# Interface changes in a minibinder against 3-isopropylmalate dehydratase

The target was 3-isopropylmalate dehydratase from an unclassified Candidatus Margulisiibacteriota organism.

Target sequence (possibly a single domain): MKIKGTVYKLEKIEDDVNCDYIISGKYKFQSEDKSFLAKHIFEDIEPGINDKITRGDFLVGGYNFGCGSTREQALQALLAAGIKVIIAKSFAHTFYRNAFNNGFLLIECNTDYMETKDEIEIDLKNNFLRNINKQLGIKMVPIEPAILKIYYDGGIINHLKKNKGRYNL

Starting binder: MKYSKKELMKVAKKIFKKLKEKYPEDFKELDIEEGADELVKLYAPMFDDFDEIKKAFDALLKQ

Backbone model:
């Protein structure tokens, strides 16, 4: 299965994208409404970002994406804003697991040659990305099969319900 | 390893109990101990932060 999307690469921050940068504490405590949170993603560091992204875009960052606390609301805000995939050089461990538990796809690879508006094709079967605009192939870190199954099932709750609570590899 | 096996099972039992309470038909074939054991197997590579995993489950189950 191949997944296509357009890159939005963060302009003001590359490494250590903290969950509090993704959604500020003041908005997390005002409402749990996903539509509200989505309107305020990155508001402290990239105000107006929602006018620059299109639903289905791939958000691109550097090392240690998703560090810090309050990880669930950050994921929910990004999903509600229409971000389809996050691509980064690495992810904070808990953020990575929580994303797949929410049915959100995270890709680890070299992001140095990705630019905003590049078109990316992700090939999960072959662990490979193609940057169409740059005619460049990029190898991704393989996703563990059990975690990938959680993604295909639409998140951990649906995965567990489908398997009636049993872990089957 | 931050957690002992006993501590991991304790957290996993809490998670599976909530799953069973919210979705009794989906999980009726497993008791709490069996379901907790399956969860530990699934999250074995992620034992460093099992309290955060429980927190994420709690948030997902509120929906």
């Amino acid at each position: 299965m191949k997944i296509k999307g357009t890159v939005y690469k963060l302009e003001k921050i590359e490494d250590d994208v903290n969950c509090d940068y993704i959604i500020s504490g003041k908005y997390k405590f005002q409402s749990e409404d996903k539509s509200f949170l989505a309107k305020h993603i990155f508001e402290d560091i990239e105000p107006g970002i929602n006018d620059k992204i299109t639903r289905g875009d791939f958000l691109v960052g550097g090392y240690n994406f998703g560090c810090g606390s309050t990880r669930e609301q950050a994921l929910q805000a990004l999903l509600a804003a229409g971000i389809k995939v996050i691509i980064a050089k690495s992810f904070a461990h808990t953020f990575y697991r929580n994303a797949f538990n929410n049915g959100f796809l995270l890709i680890e690879c070299n992001t140095d040659y990705m630019e905003t508006k590049d078109e990316i094709e992700i090939d999960l079967k072959n662990n490979f990305l193609r940057n169409i605009n740059k005619q460049l192939g990029i190898k991704m870190v393989p996703i563990e099969p059990a975690i990938l199954k959680i993604y295909y099932d639409g998140g951990i709750i649906n995965h567990l319900k489908k398997n009636k609570g049993r872990y089957n590899l | 390893m931050k957690y002992s096996k006993k501590e991991l099972m304790k957290v996993a039992k809490k998670i599976f109990k909530k799953l069973k309470e919210k979705y009794p038909e989906d999980f009726k074939e497993l008791d709490i101990e069996e379901g907790a054991d399956e969860l530990v197997k699934l999250y074995a590579p992620m034992f460093d932060d099992f309290d955060e995993i429980k927190k994420a489950f709690d948030a997902l189950l509120k929906q």

All structures and binding changes below were computed predictions, not laboratory measurements.

## Helix 2 and its neighbours

The first design introduced P45K/E52D. In the starting binder, P45 on helix 2 had no consistent target contact, and E52 on helix 3 grazed target T94. The variant was predicted to bind much more strongly and became the baseline. K45 lay against target Y167 and L169, and D52 hydrogen-bonded to target T94. Either contact may have helped, as may removing a proline from a helix.

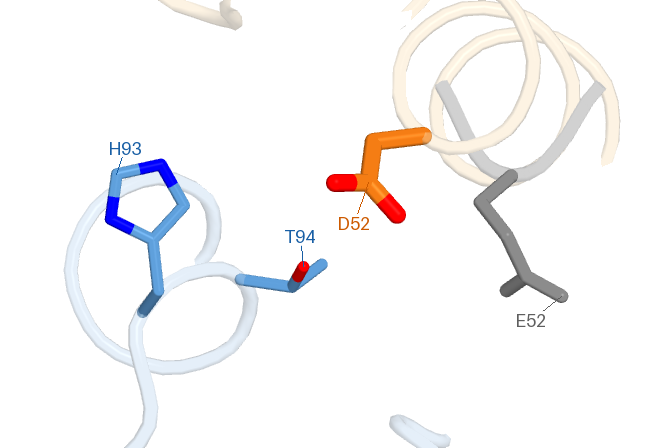
E52D near target H93 and T94, with the old binder overlaid on the new pose (old side chain gray, new orange, target blue). Here and below, any dashes link polar atoms that lie close in one sampled model; only those that persist from model to model count as bonds in the text.

In E38M/F47D, the original E38 on helix 2 formed a salt bridge with target R166 and a hydrogen bond to the target's Y167 backbone, while loop residue F47 rested on target T94 and R97. The changes made predicted binding far worse and were discarded. M38 touched target L160, K164, G165 and Y167 without those polar bonds, and D47 had no stable contact. Losing the aromatic ring was a plausible cause, though not an isolated one.

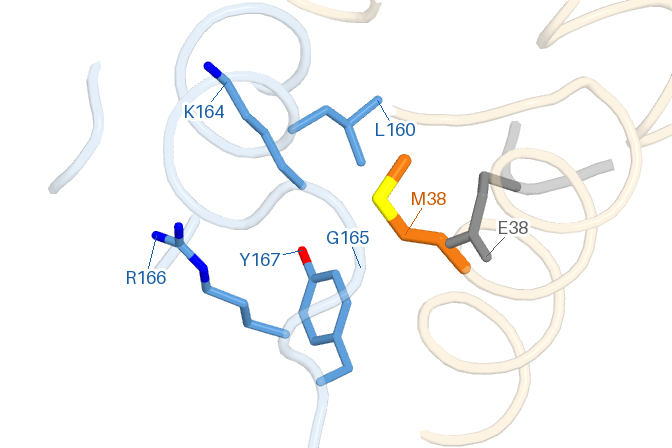
E38M beside target L160 and K164 to Y167.

M46V/K55M replaced M46 on helix 2, which touched target N101 and I150 and hydrogen-bonded through its backbone to target R97, and K55 on helix 3, which had no lasting contact. Following these changes, predicted binding was greatly enhanced, and the design became the baseline. V46 sat against target F100 and I147, and M55 against target R97. Valine may have suited the hydrophobic patch, while methionine removed a positive charge near an arginine.

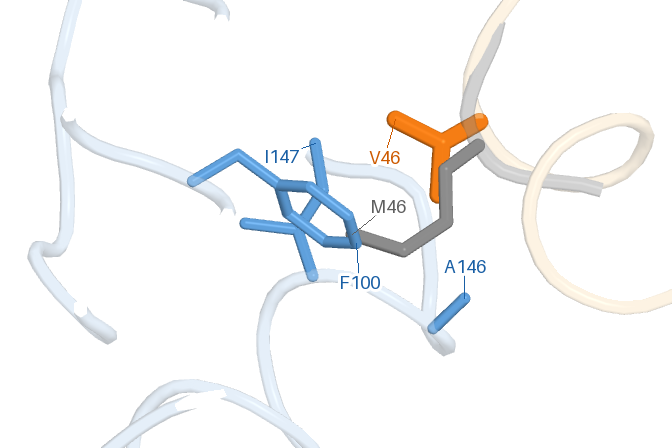
M46V with target F100, A146 and I147, the old binder overlaid on the new pose.

D26E/L42R altered loop residue D26, which touched target K161, and L42 on helix 2, which contacted target I156 and Y167. The computed verdict was much weaker binding, so the baseline stood. E26 still touched target K161. R42 gained hydrogen bonds to target H159 and the R166 backbone but left I156. These bonds probably did not repay the cost of placing a charge among hydrophobic residues.

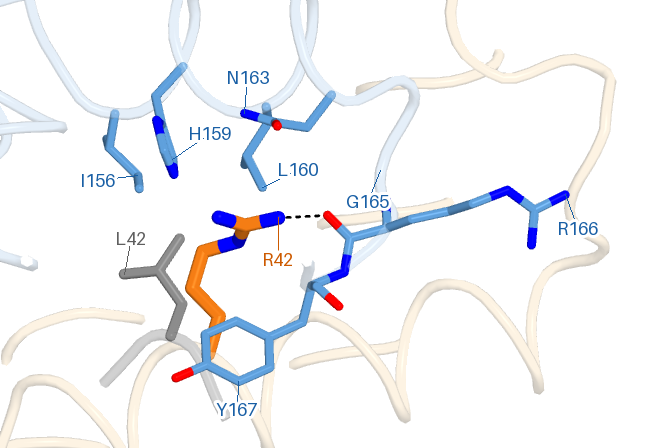
L42R among target I156, H159, L160, R166 and Y167.

F27L/Y43F changed two aromatic residues. Loop residue F27 covered target L160, K161, K164 and G165, while Y43 on helix 2 touched target F100 and I156 and hydrogen-bonded to N101. On this prediction, the pair would weaken binding, and it was dropped. L27 reached only target L160 and K161, and F43 kept its nonpolar contacts but lacked the hydrogen bond. Either loss could have been responsible.

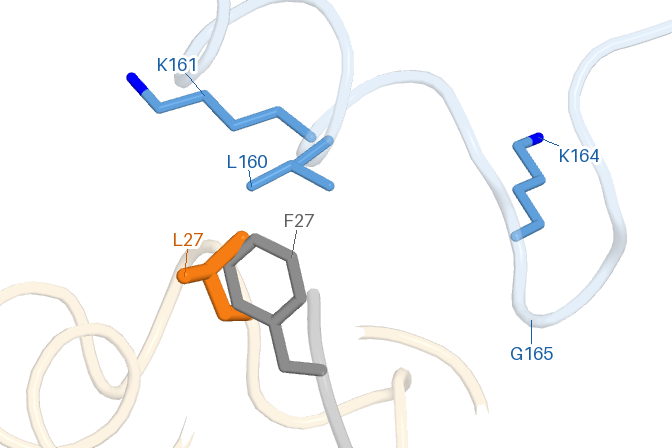
F27L against target L160, K161, K164 and G165.

Before E29Q/V46L, binder loop residue E29 brushed target K164, and V46 contacted target F100 and I147. Predicted binding moved downward, and neither change was kept. Q29 remained peripheral, while L46 exchanged target I147 for A146. Leucine may have fitted less well, or removing an acid near the target's basic loop may have mattered.

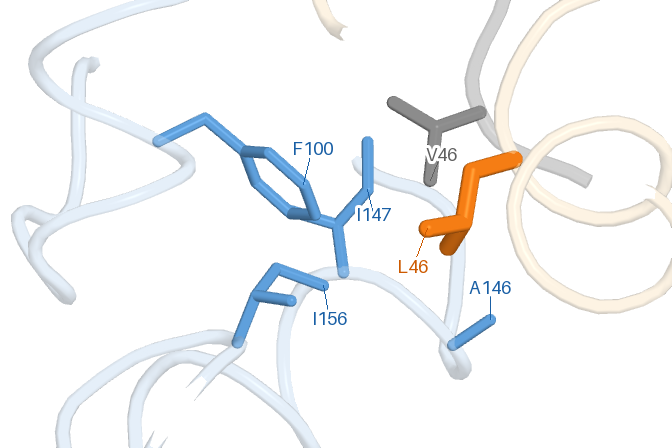
V46L near target F100, A146, I147 and I156.

## Helix 3 and the binder loops

V46I/L60Q paired the valine facing target F100 and I147 with L60 on helix 3, which lay across target N101, I156 and I157. The variant appeared to bind far less strongly in the model and was set aside. The pose shifted, carrying I46 to target I150 and L169. Q60 hydrogen-bonded to the target's N101 backbone and still touched I157, but lost I156. A polar amide was probably a poor match for these isoleucines.

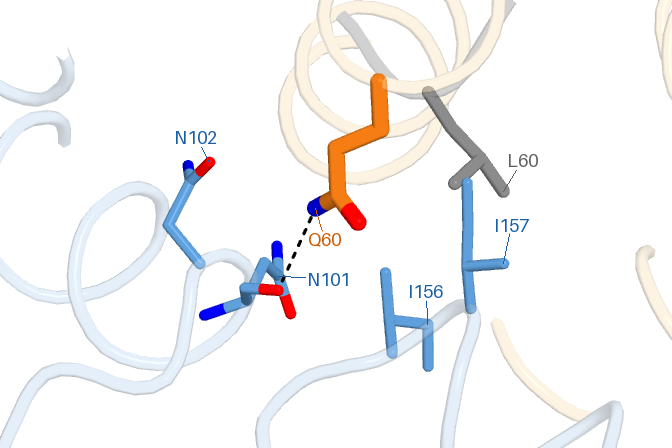
L60Q with target N101, N102, I156 and I157, the old binder overlaid on the new pose.

F27W/E29Q returned to the binder loop, where F27 spanned target L160, K161, K164 and G165 and E29 skimmed K164. The changes made modelled binding worse and were not retained. W27 reached the same residues as phenylalanine, and Q29 had no persistent contact. The contacts did not clearly explain the decline, although E29Q was common to this design and the weaker E29Q/V46L.

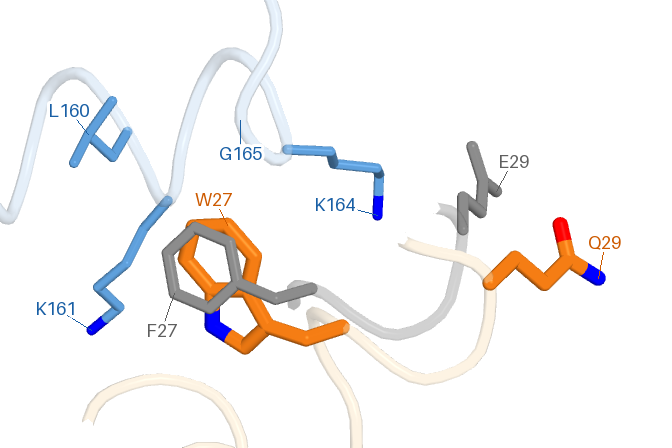
F27W/E29Q beside target L160, K161, K164 and G165.

L42M/L60P replaced L42, which touched target I156 and Y167, and L60, which touched target N101, I156 and I157. Following these changes, predicted binding was sharply reduced, leaving the baseline in place. In a shifted pose, M42 added target L160 and L169, but P60 kept only I157, and binder Y43 lost target F100 and N101. Proline may have distorted helix 3 as well as shrinking its contact surface.

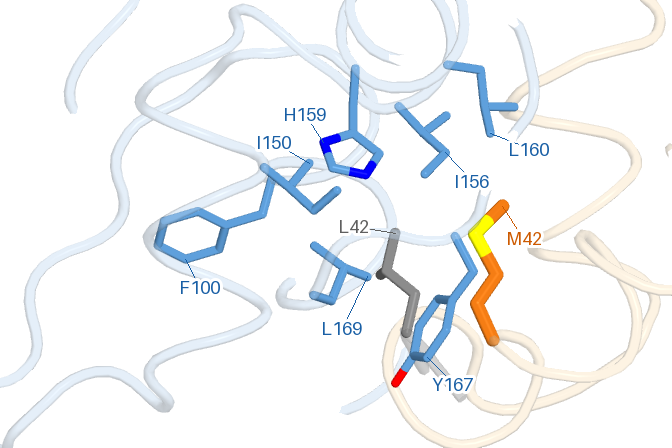
L42M among target I156, L160, Y167 and L169.

D26E/E38S involved D26, next to target K161, and E38, which touched target R166 and Y167 and hydrogen-bonded to the latter's backbone. Computed binding held about steady, and the baseline was retained. E26 kept its contact, while S38 touched only target Y167. The hydrogen bond from binder E38 therefore seemed dispensable. The apparent tolerance of D26E also pointed to L42R as the likelier cause of the earlier D26E/L42R decline.

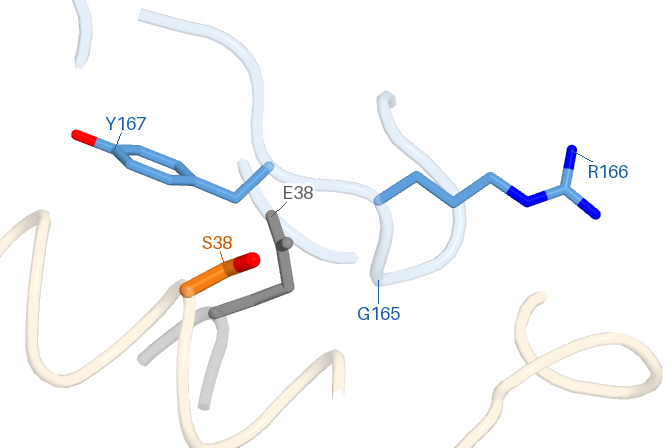
E38S beside target G165, R166 and Y167.

V46Y/M55W changed V46, against target F100 and I147, and M55, against target R97. On this prediction, binding would be much weaker, so the pair was discarded. Y46 kept valine's partners, added target Y96 and E144, and hydrogen-bonded to Y96, while W55 stayed on R97. However, binder L42 lost target I156 and binder K45 lost target L169, suggesting that the added bulk disturbed the seating of helix 2.

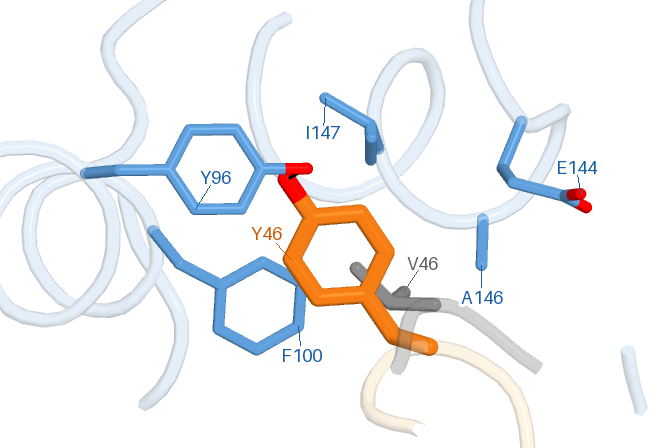
V46Y among target Y96, F100, E144, A146 and I147.

In Y23D/E38L, the original loop residue Y23 leaned on target K161, and E38 engaged target R166 and Y167. The predicted direction was downward, and the design was not adopted. D23 formed a salt bridge with target K161, and L38 touched target L160, Y167 and L169. As serine had seemed tolerable at binder position 38, the cost more likely came from leucine's fit or the missing Y23 ring than from removing glutamate.

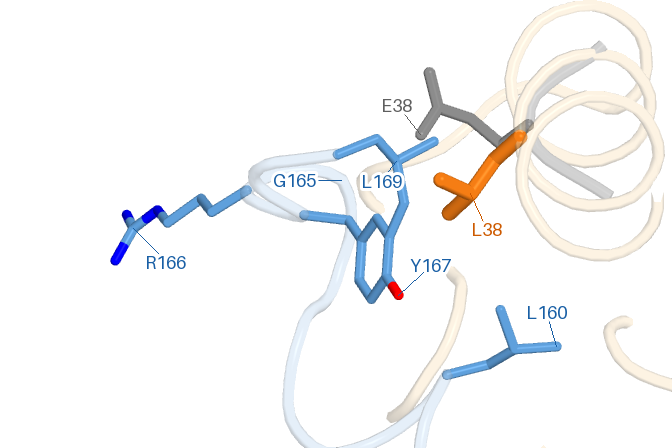
E38L near target L160, R166, Y167 and L169.

F47K/Q63H replaced F47, which in this baseline rested on target Y96, R97 and F100, and the terminal Q63, which touched target E72. The variant was predicted to bind far less strongly and was dropped. The pose moved, K47 only grazed target R97, and H63 made no consistent contact. Lysine offered no ring for the aromatic patch and may have been repelled by the arginine.

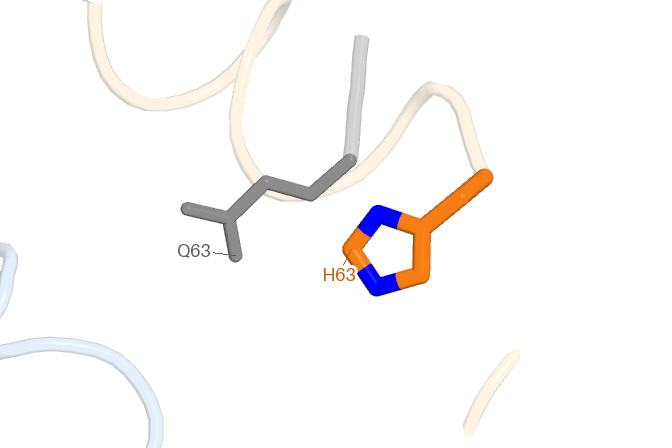
Q63H, with the old binder overlaid on the new pose and no target residue close enough to be drawn.

## Helix 1 and the flanking contacts

F16K/L19V altered helix 1, where F16 touched target G165 and L19 touched target I157. The changes made predicted binding far worse and were not carried forward. No reliable pose emerged, so new contacts could not be assigned. Introducing a charge and shortening a hydrophobic side chain may have disrupted the interface or the binder's own core.

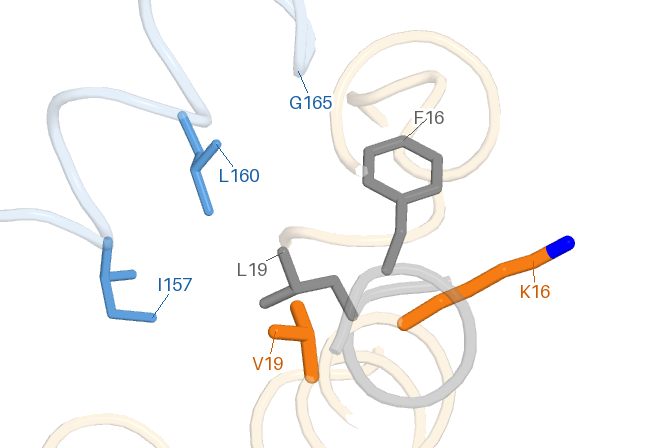
F16K/L19V with target I157, L160 and G165.

K45W/L60N changed K45, then touching target L169, and L60, on target N101, I156 and I157. Following the changes, modelled binding fell steeply, and the baseline stood. W45 contacted target A146 and L169, while N60 hydrogen-bonded to target N102 and touched I157. As with glutamine and proline at binder position 60, the pose shifted, suggesting that leucine helped to anchor it.

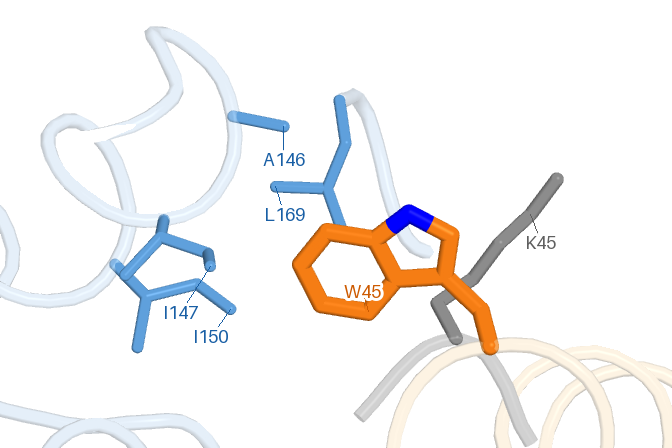
K45W with target A146, I147, I150 and L169, the old binder overlaid on the new pose.

F16Y/Q63M replaced F16, beside target G165, and Q63, beside target E72. The computed verdict was improved binding, and this design became the baseline. Y16 kept its contact and added a hydrogen bond to the target's G165 backbone. M63 extended across target E72, N101 and N102. Both plausibly helped by adding interactions while preserving the old ones, but their contributions were not separated.

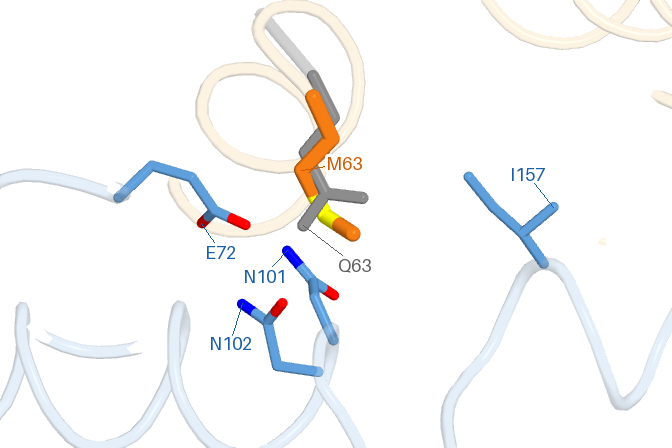
Q63M against target E72, N101, N102 and I157.

F27Y/F47L changed F27, now on target L160, K161 and G165, and F47, on target Y96, R97 and F100. On this prediction, binding would be far weaker, and the pair was rejected. The complex could not be modelled with confidence. Hydrophobicity alone may have been insufficient at binder position 47, although the new hydroxyl at position 27 could also have interfered.

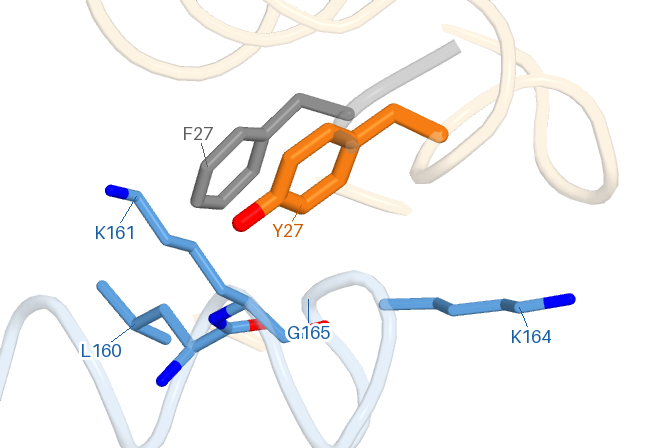
F27Y with target L160, K161, K164 and G165.

L30E/F47Q replaced loop residue L30, which touched target R166, and again F47, on target Y96, R97 and F100. Predicted binding moved sharply downward, and the baseline was kept. No dependable pose was obtained. Every replacement of F47 had accompanied a large decline, which implicated its aromatic ring, though each came with a second change.

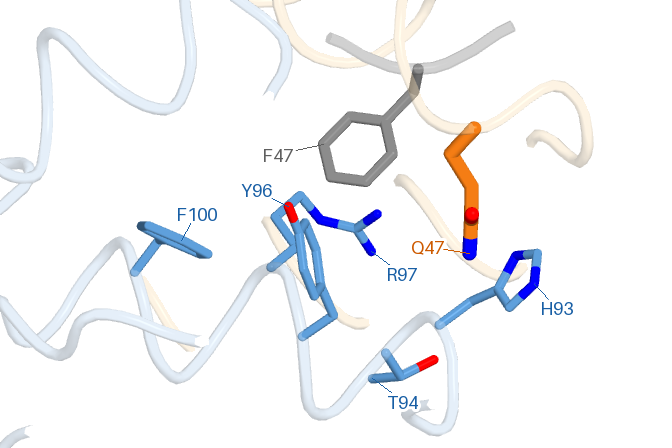
F47Q with target H93, T94, Y96, R97 and F100.

## The complex and its interface preferences

The best design carried F16Y/P45K/M46V/E52D/K55M/Q63M. It was predicted to bind far more strongly than the starting binder, with a confidently modelled interface.

Final binder: MKYSKKELMKVAKKIYKKLKEKYPEDFKELDIEEGADELVKLYAKVFDDFDDIKMAFDALLKM

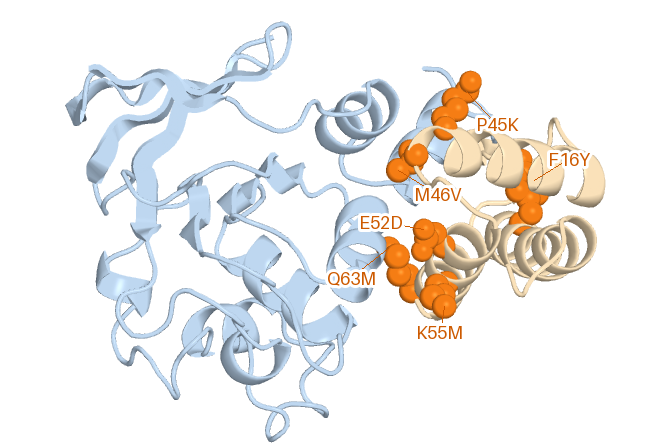
The final complex, with the target pale blue, the binder pale orange and side chains differing from the start as orange spheres.

Because changes came in pairs, preferences at single positions remained inferences. The predictions favored a hydrophobic centre on the binder: phenylalanine at 47 against target Y96, R97 and F100, leucine at 60 against target I156 and I157, and a compact valine at 46 against target F100 and I147. Binder L19, L42 and Y43 extended this surface, with Y43 also hydrogen-bonding to target N101.

Along the target's L160 to L169 segment, the predictions favored aromatic binder residues Y16, Y23 and F27, the long side chain of K45, and an acid at 29, which finally formed salt bridges with target K164 and R166. Across the interface, binder D52 paired with target R97, and methionines at 55 and 63 covered target R97 and the area around N101. Binder positions 26 and 38 appeared more permissive, tolerating glutamate and serine respectively.

The predictions argued against replacing F47, placing polar residues or proline at 60, enlarging V46, or introducing a positive charge at 16 or 42. New hydrogen bonds and salt bridges were favored where they supplemented hydrophobic contacts, and generally not where they replaced them.